User: The target is UPF0102 protein SAMN04488698_101250 from Halobacteroidaceae.

Target sequence: MLNKQELGKYGEEIATKYLKENSYQIVQRNYRCRFGEIDIIAYKDNYLIFVEVKTKQNDKFGSPQAEVNLRKQKKLQQLARYYISQNQDQNIDFRFDVIGIMYRGVEDYKLSHLENAFLV

Starting nanobody: QVQLVESGGGSVQAGGSLRLSCAASGRTFSIAFMAWFRQAPGKERENVAVIAKNGRFTYYAESVKGRFTISRDNAKNTVYLQMNSLKPEDTAVYYCAAVTSAPYDLTDEEGWDYWGQGTQVTVSS

The predicted pose of the binder on its target:
């Protein structure tokens, strides 16, 4: 049985492997600053991609992606702009993605990837 | 293949500045990213900064943000690290690295194909 912290860790590992297999370059995981945190930052095709990972062990209350509300979206937008100001010397295109994982066990999961999950 | 040669290391007082250079030679047209890593005595090698071939993507480690700037001169196949406001904690051997096309973790040293020999930076208090 996995507690929430263990579940989140496995979900992030699954998401990371998925991104690498789909030709994303992982820039940073678990980025934290005083404004909050971002699960995965990736780079592909001249886009900087900010990834939120949602992991569940059952499907009682909807899909994992349904939990990125407007308040969370605004927080992630603030975090992304802060990250870009600290790391990028020039303008760069960026987007927000959500990876939902329904975890059923090691090697037994369902993954969905929503590109451009909300506007910048 | 690709060969990398670092230069510009040395000793400086805290608060000072240094500029490192890394000249690439060989099959440089295939380079997708270049980076600086560093290794302090008794510590593991860590990423400092990354730059894409077109110069638009950059990344900086938290410990150096606002103080270090990575840049490149494509005509000279050279990448630079401008290090300002240096601290004793910045003392390390600094390594240049390059990668051609692999979809790897850009901050993990195992994801980089080519390495220079390193240049020593020493910051005294």
């Amino acid at each position: 049985m996995l507690n929430k912290q263990e579940l989140g860790k496995y979900g992030e590992e699954i998401a990371t492997k998925y991104l690498k297999e789909n030709s994303y370059q992982i820039v940073q995981r678990n980025y934290r600053c005083r404004f909050g945190e971002i699960d995965i930052i990736a780079y592909k095709d001249n886009y900087l991609i900010f990834v939120e990972v949602k992991t569940k062990q059952n499907d009682k209350f909807g899909s994992p992606q349904a939990e990125v509300n407007l308040r969370k979206q605004k927080k992630l937008q603030q975090l992304a702009r802060y990250y870009i100001s600290q790391n990028q010397d020039q303008n760069i295109d960026f987007r927000f993605d959500v990876i939902g994982i329904m975890y059923r066990g090691v090697e037994d999961y369902k993954l969905s990837h929503l590109e451009n999950a909300f506007l910048v | 293949q690709v060969q990398l040669v670092e230069s510009g290391g040395g000793s400086v007082q805290a608060g000072g500045s240094l500029r490192l250079s890394c000249a690439a030679s060989g099959r440089t047209f295939s380079i997708a990213f270049m980076a600086w890593f560093r290794q302090a005595p008794g510590k593991e090698r860590e990423n400092v900064a990354v730059i894409a071939k077109n110069g638009r993507f950059t990344y900086y480690a938290e410990s150096v943000k606002g103080r270090f700037t990575i840049s490149r001169d494509n005509a000279k196949n050279t990448v630079y690290l401008q290090m300002n406001s240096l601290k004793p904690e910045d003392t390390a051997v600094y390594y240049c690295a390059a990668v051609t096309s692999a979809p790897y973790d850009l901050t993990d040293e195992e994801g980089w194909d080519y390495w220079g020999q390193g240049t020593q930076v020493t910051v005294s208090s």

Reply: All structures and outcomes here are model predictions, and none has been tested experimentally.

User: Numbering each chain sequentially, describe the predicted binding consequence of the nanobody mutation Thr58His.

Reply: Decline. In the starting design, our template, Thr58 of CDR2 hydrogen-bonds to the backbone of target Asn87 and Asp89, while its own backbone bonds to Gln88. The histidine variant has no reliable placement on the target. A bulky ring probably cannot reproduce the close fit of threonine's small hydroxyl-bearing side chain.

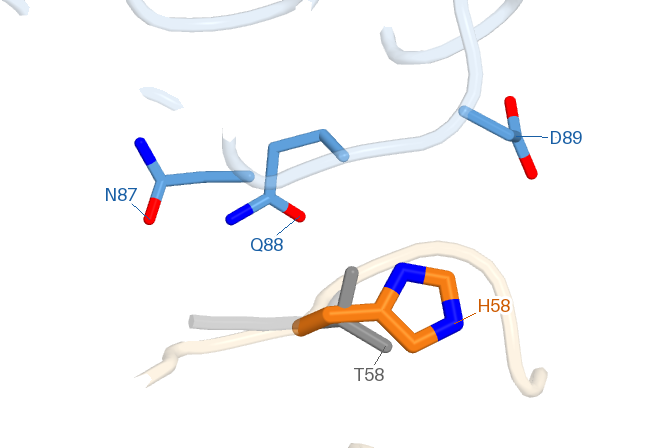
Thr58His beside target Asn87, Gln88 and Asp89, with the old side chain gray, the new one orange and target residues blue. In every panel, a dashed line is a polar contact in that particular model; only those that persist from model to model count as bonds in the text.

User: Characterise the predicted outcome of Asn54Glu, Phe57Leu and Tyr59Asp together.

Reply: Impaired binding. In the template's CDR2, Asn54 hydrogen-bonds to target Asn46, Phe57 rests against Val27, Tyr43, Leu48 and Ile92, and Tyr59 also touches Val27. How the variant would dock is uncertain. It removes two aromatic rings and adds two negative charges around a largely hydrophobic patch, but no single mutation can be blamed.

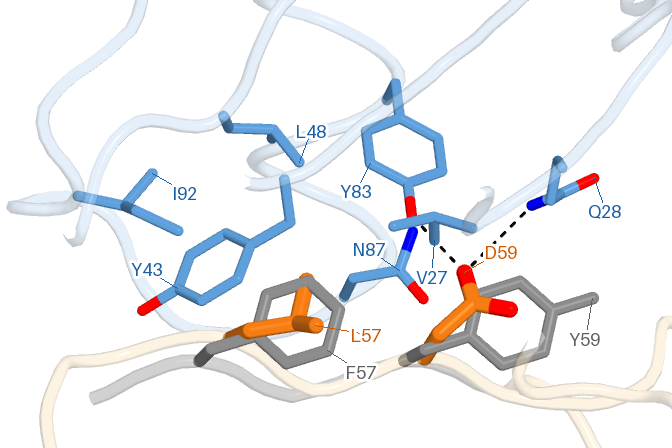
Phe57Leu and Tyr59Asp near target Val27, Tyr43, Leu48 and Ile92.

User: If we swap in Tyr59Ile, does the binder hold onto the target any differently?

Reply: Yes, it is predicted to lose hold. Tyr59 lies against target Val27, and with isoleucine the model finds no convincing complex. Isoleucine is hydrophobic too, so the position seems to need something more, perhaps tyrosine's reach or flat ring.

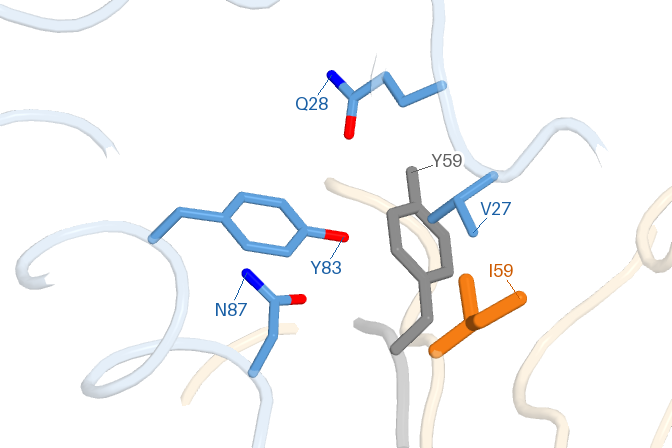
Tyr59Ile with target Val27, Gln28, Tyr83 and Asn87.

User: Does Asp105Ser leave binding unchanged?

Reply: Yes, it is predicted to be about the same. Asp105 in CDR3 sits against target Ile26, which the smaller serine only grazes. Neither that contact nor the charge appears essential at this stage. The template keeps aspartate.

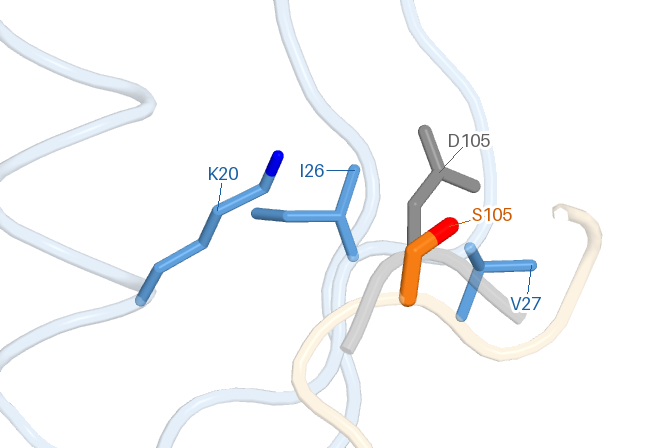
Asp105Ser with target Lys20, Ile26 and Val27.

User: What is the expected effect on binding of Phe33Ser, Asp105Ile and Leu106Thr combined?

Reply: Decline. Phe33 in CDR1 covers target Gln25 and Tyr43, and Asp105 touches Ile26. Leu106 in CDR3 leans on Gln25 and forms a backbone-to-backbone hydrogen bond with Ile26. The variant lacks a dependable binding mode. Shrinking both hydrophobic side chains around Gln25 could be the cause, though this step cannot separate the three mutations.

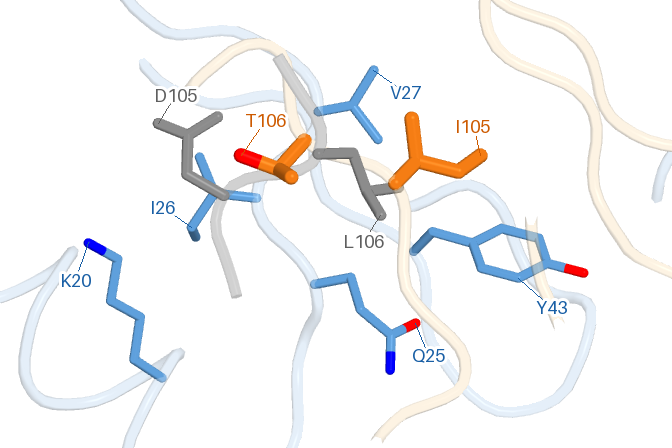
Asp105Ile and Leu106Thr, overlaid on the template's pose, near target Gln25, Ile26 and Val27.

User: How would you characterise the computed outcome of Tyr59Glu?

Reply: Impaired binding. The template's tyrosine contacts target Val27, whereas the glutamate variant cannot be placed with confidence. Glutamate is fairly long, but it has no ring, and its charge is probably a poor match for valine's nonpolar surface.

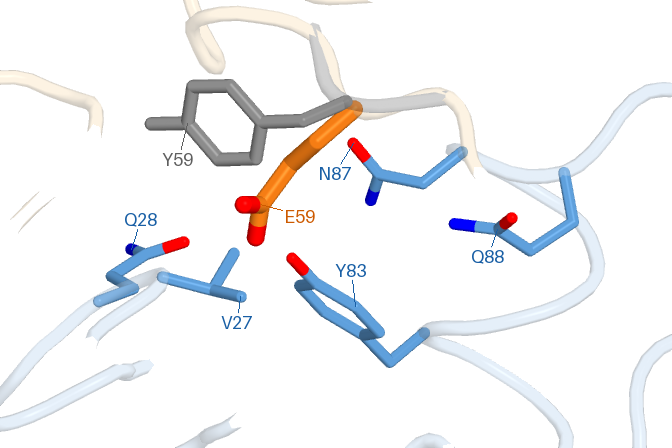
Tyr59Glu, overlaid on the template's pose, with target Val27, Gln28 and Asn87.

User: With Leu106Asn swapped in, does the binder's hold change?

Reply: Yes, its predicted hold weakens, and no clear docking arrangement emerges. Asparagine could in principle keep the backbone bond to target Ile26, so the side chain seems to matter. Leucine's nonpolar bulk against Gln25 may help seat the loop in a way that a polar amide cannot.

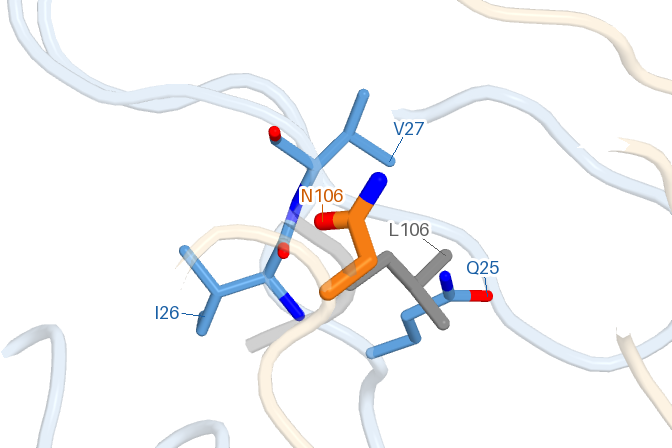
Leu106Asn beside target Gln25, Ile26 and Val27.

User: Is binding unchanged by Tyr59Gly?

Reply: No, predicted binding goes down. Glycine removes the side chain that met target Val27 and makes the backbone more flexible, and the modelled complex becomes unreliable. Together with isoleucine and glutamate, this suggests that tyrosine's large aromatic surface is hard to replace.

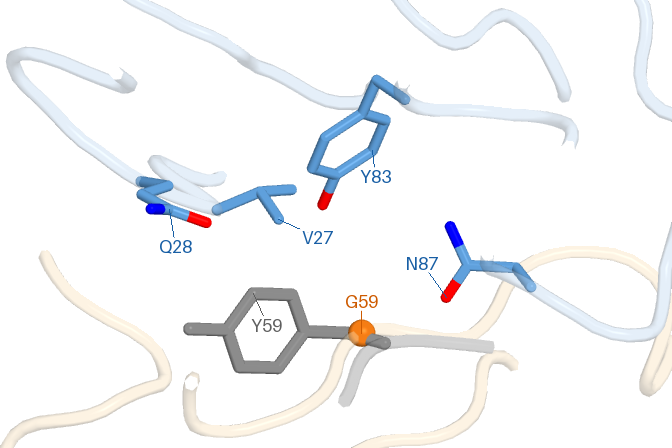
Tyr59Gly with target Val27, Gln28, Tyr83 and Asn87.

User: Give a verdict on the predicted binding consequence of Arg56Ile.

Reply: Improvement. Arg56 in CDR2 hydrogen-bonds to the backbone of target Asn91. Isoleucine gives that up and nestles against Ile92, while the backbone of binder Gly55 gains a hydrogen bond to Gln90. A compact hydrophobic contact may be worth more here than a bond from a long, flexible, charged side chain. This variant becomes the template.

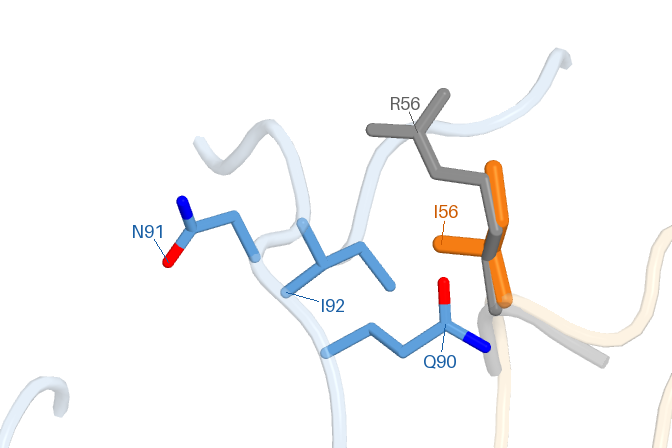
Arg56Ile beside target Gln90, Asn91 and Ile92.

User: Characterise the modelled outcome of Leu106Ala.

Reply: Impaired binding. Leucine supplies packing against target Gln25 alongside its backbone bond to Ile26, and the alanine variant has no trustworthy pose. Alanine is nonpolar, but its single methyl group is probably too small to fill leucine's place.

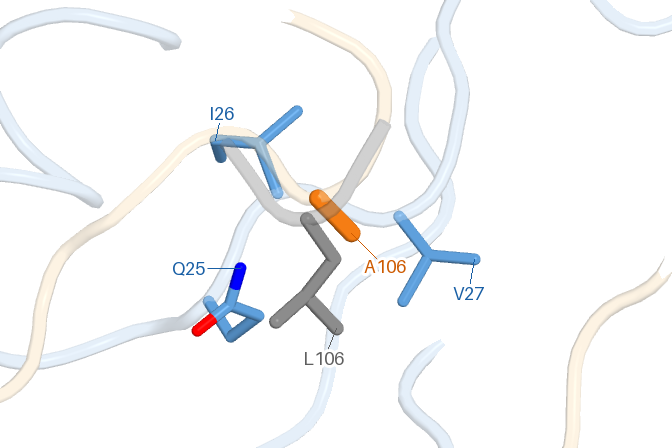
Leu106Ala beside target Gln25, Ile26 and Val27.

User: If we swap in Leu106Gln instead, does the binder hold on any differently?

Reply: Yes, it is predicted to hold far less well. Glutamine has roughly the bulk to replace leucine against target Gln25, yet the model cannot settle on a complex. Taken with asparagine and alanine, this implies that the position needs both size and hydrophobicity.

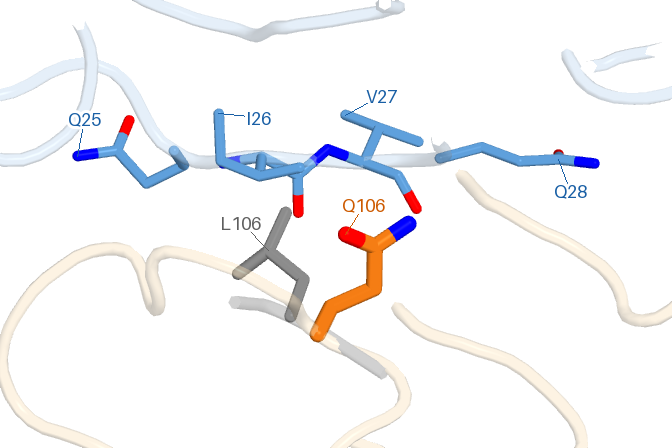
Leu106Gln, overlaid on the template's pose, with target Gln25, Ile26, Val27 and Gln28.

User: Does Thr107Gln leave binding as it is?

Reply: No, predicted binding goes up. Thr107 in CDR3 only brushes target Val27, whereas glutamine hydrogen-bonds to that residue's backbone. The longer side chain apparently brings its amide within reach of the target strand, adding a bond next to the one Leu106 makes with Ile26. Gln107 joins Ile56 in the template.

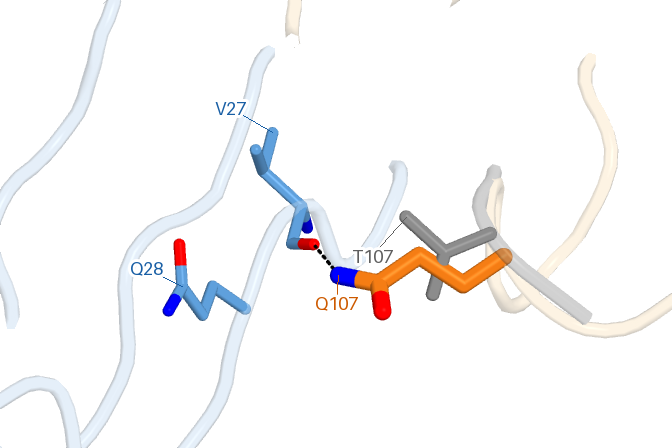
Thr107Gln with target Val27 and Gln28.

User: What is Tyr104Gly predicted to do to binding?

Reply: Improve. Tyr104 in CDR3 lies against target Lys20 and bonds backbone to backbone with Ile26. Glycine loses the Lys20 contact and keeps the bond, so the contacts alone do not explain the gain. Possibly the loop settles more easily without the large ring. Gly104 is carried into the template.

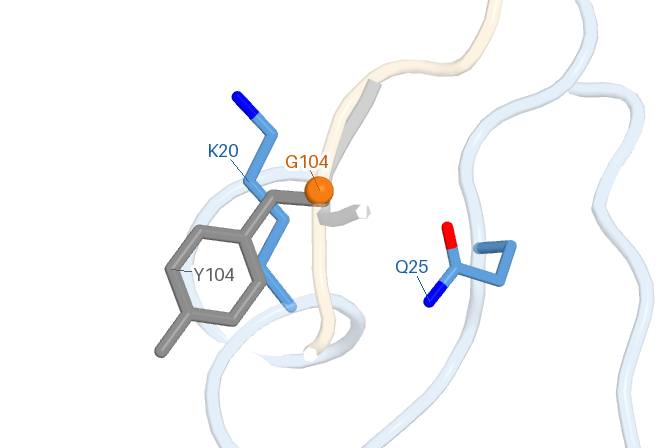
Tyr104Gly near target Lys20 and Gln25.

User: Characterise the predicted outcome of Phe57Leu, Ala102Asp and Gly104Thr together.

Reply: Improved binding. Leu57 keeps phenylalanine's contacts with target Val27 and Tyr43 but loses Leu48 and Ile92. In CDR3, Asp102 retains alanine's backbone hydrogen bond to Gln25, and Thr104 keeps the Ile26 bond while adding one from its backbone to Gln25.

Elsewhere, the backbone of binder Ser101 also bonds to Gln25, Ile56 picks up a contact with Asn46, and Thr58 regains its bond to the Asp89 backbone. The richer network around Gln25 may explain the gain, but no one mutation can take the credit. All three enter the template. Leu57 also appeared in the weaker second step, so its companions evidently matter.

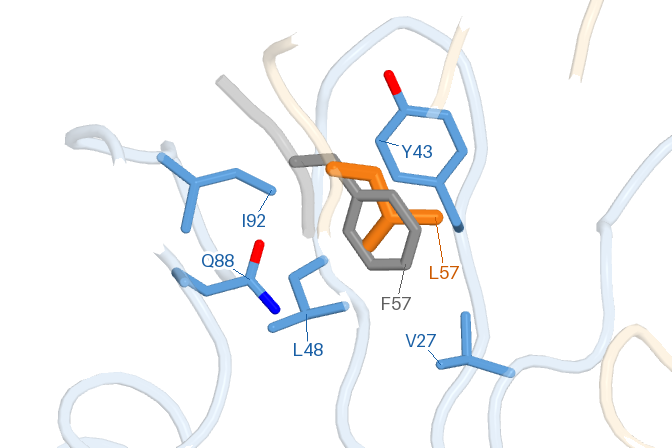
Phe57Leu with target Val27, Tyr43, Leu48 and Ile92.

User: If we swap in Phe33Ile, Ile56Arg and Thr104Gly, does the binder's hold differ?

Reply: Yes, the predicted hold is far weaker, with no credible pose. In the template, Phe33 covers target Gln25 and Tyr43, Ile56 touches Asn46 and Ile92, and the Thr104 backbone bonds to Gln25 and Ile26. Arg56 and Gly104 each appeared in earlier templates, which casts suspicion on losing the Phe33 ring. However, Arg56 also undoes an earlier gain, and the effects cannot be separated.

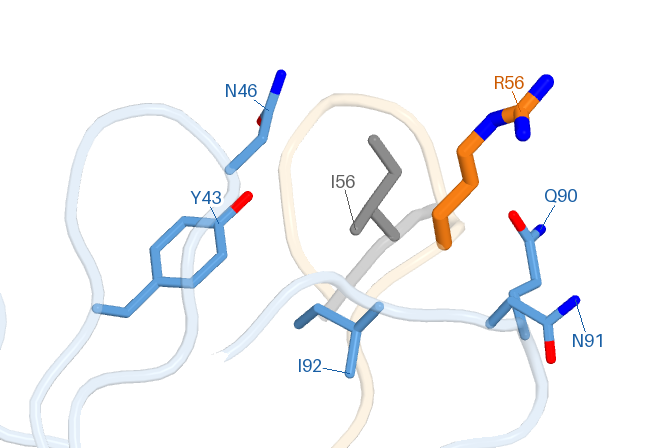
Ile56Arg, overlaid on the template's pose, near target Asn46, Asn91 and Ile92.

User: Which design is best overall?

Reply: The template from step fourteen, which differs from the start by Arg56Ile, Phe57Leu, Ala102Asp, Tyr104Thr and Thr107Gln. It is predicted to bind far better than the starting nanobody, and its interface is modelled with confidence.

Final sequence: QVQLVESGGGSVQAGGSLRLSCAASGRTFSIAFMAWFRQAPGKERENVAVIAKNGILTYYAESVKGRFTISRDNAKNTVYLQMNSLKPEDTAVYYCAAVTSDPTDLQDEEGWDYWGQGTQVTVSS

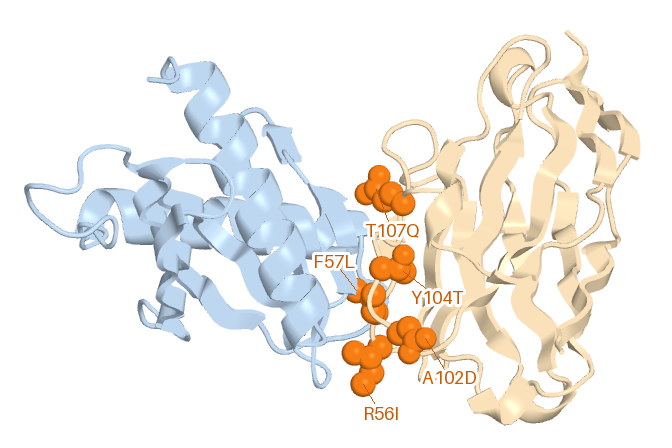
The final complex, with the target pale blue, the binder pale orange and side chains that differ from the start shown as orange spheres.

User: What does this target want from a binder?

Reply: The predictions favor a CDR3 that hydrogen-bonds along the target strand from Gln25 to Val27. The backbones of binder residues 101, 102 and 104 bond to Gln25, and those of 104 and 106 to Ile26. Position 106 does best with leucine's hydrophobic bulk, 107 with a glutamine that reaches the Val27 backbone, and 104 with something smaller than tyrosine. Asp105 forms a salt bridge with target Lys20 in the final model, although serine was tolerated earlier.

In CDR2, they favor isoleucine at 56 against target Ile92 and Asn46, a hydrophobic residue at 57 over Val27 and Tyr43, and tyrosine at 59 against Val27 and Gln28. The small, polar Thr58 bonds to the target's Asn87 to Asp89 stretch, supported by framework Tyr60, with framework Lys65 against Gln86. Binder Phe33 and Asn54 are worth keeping, though neither was changed alone.

The predictions argue against histidine at 58, returning to arginine at 56, non-aromatic replacements at 59, and small or polar side chains at 106.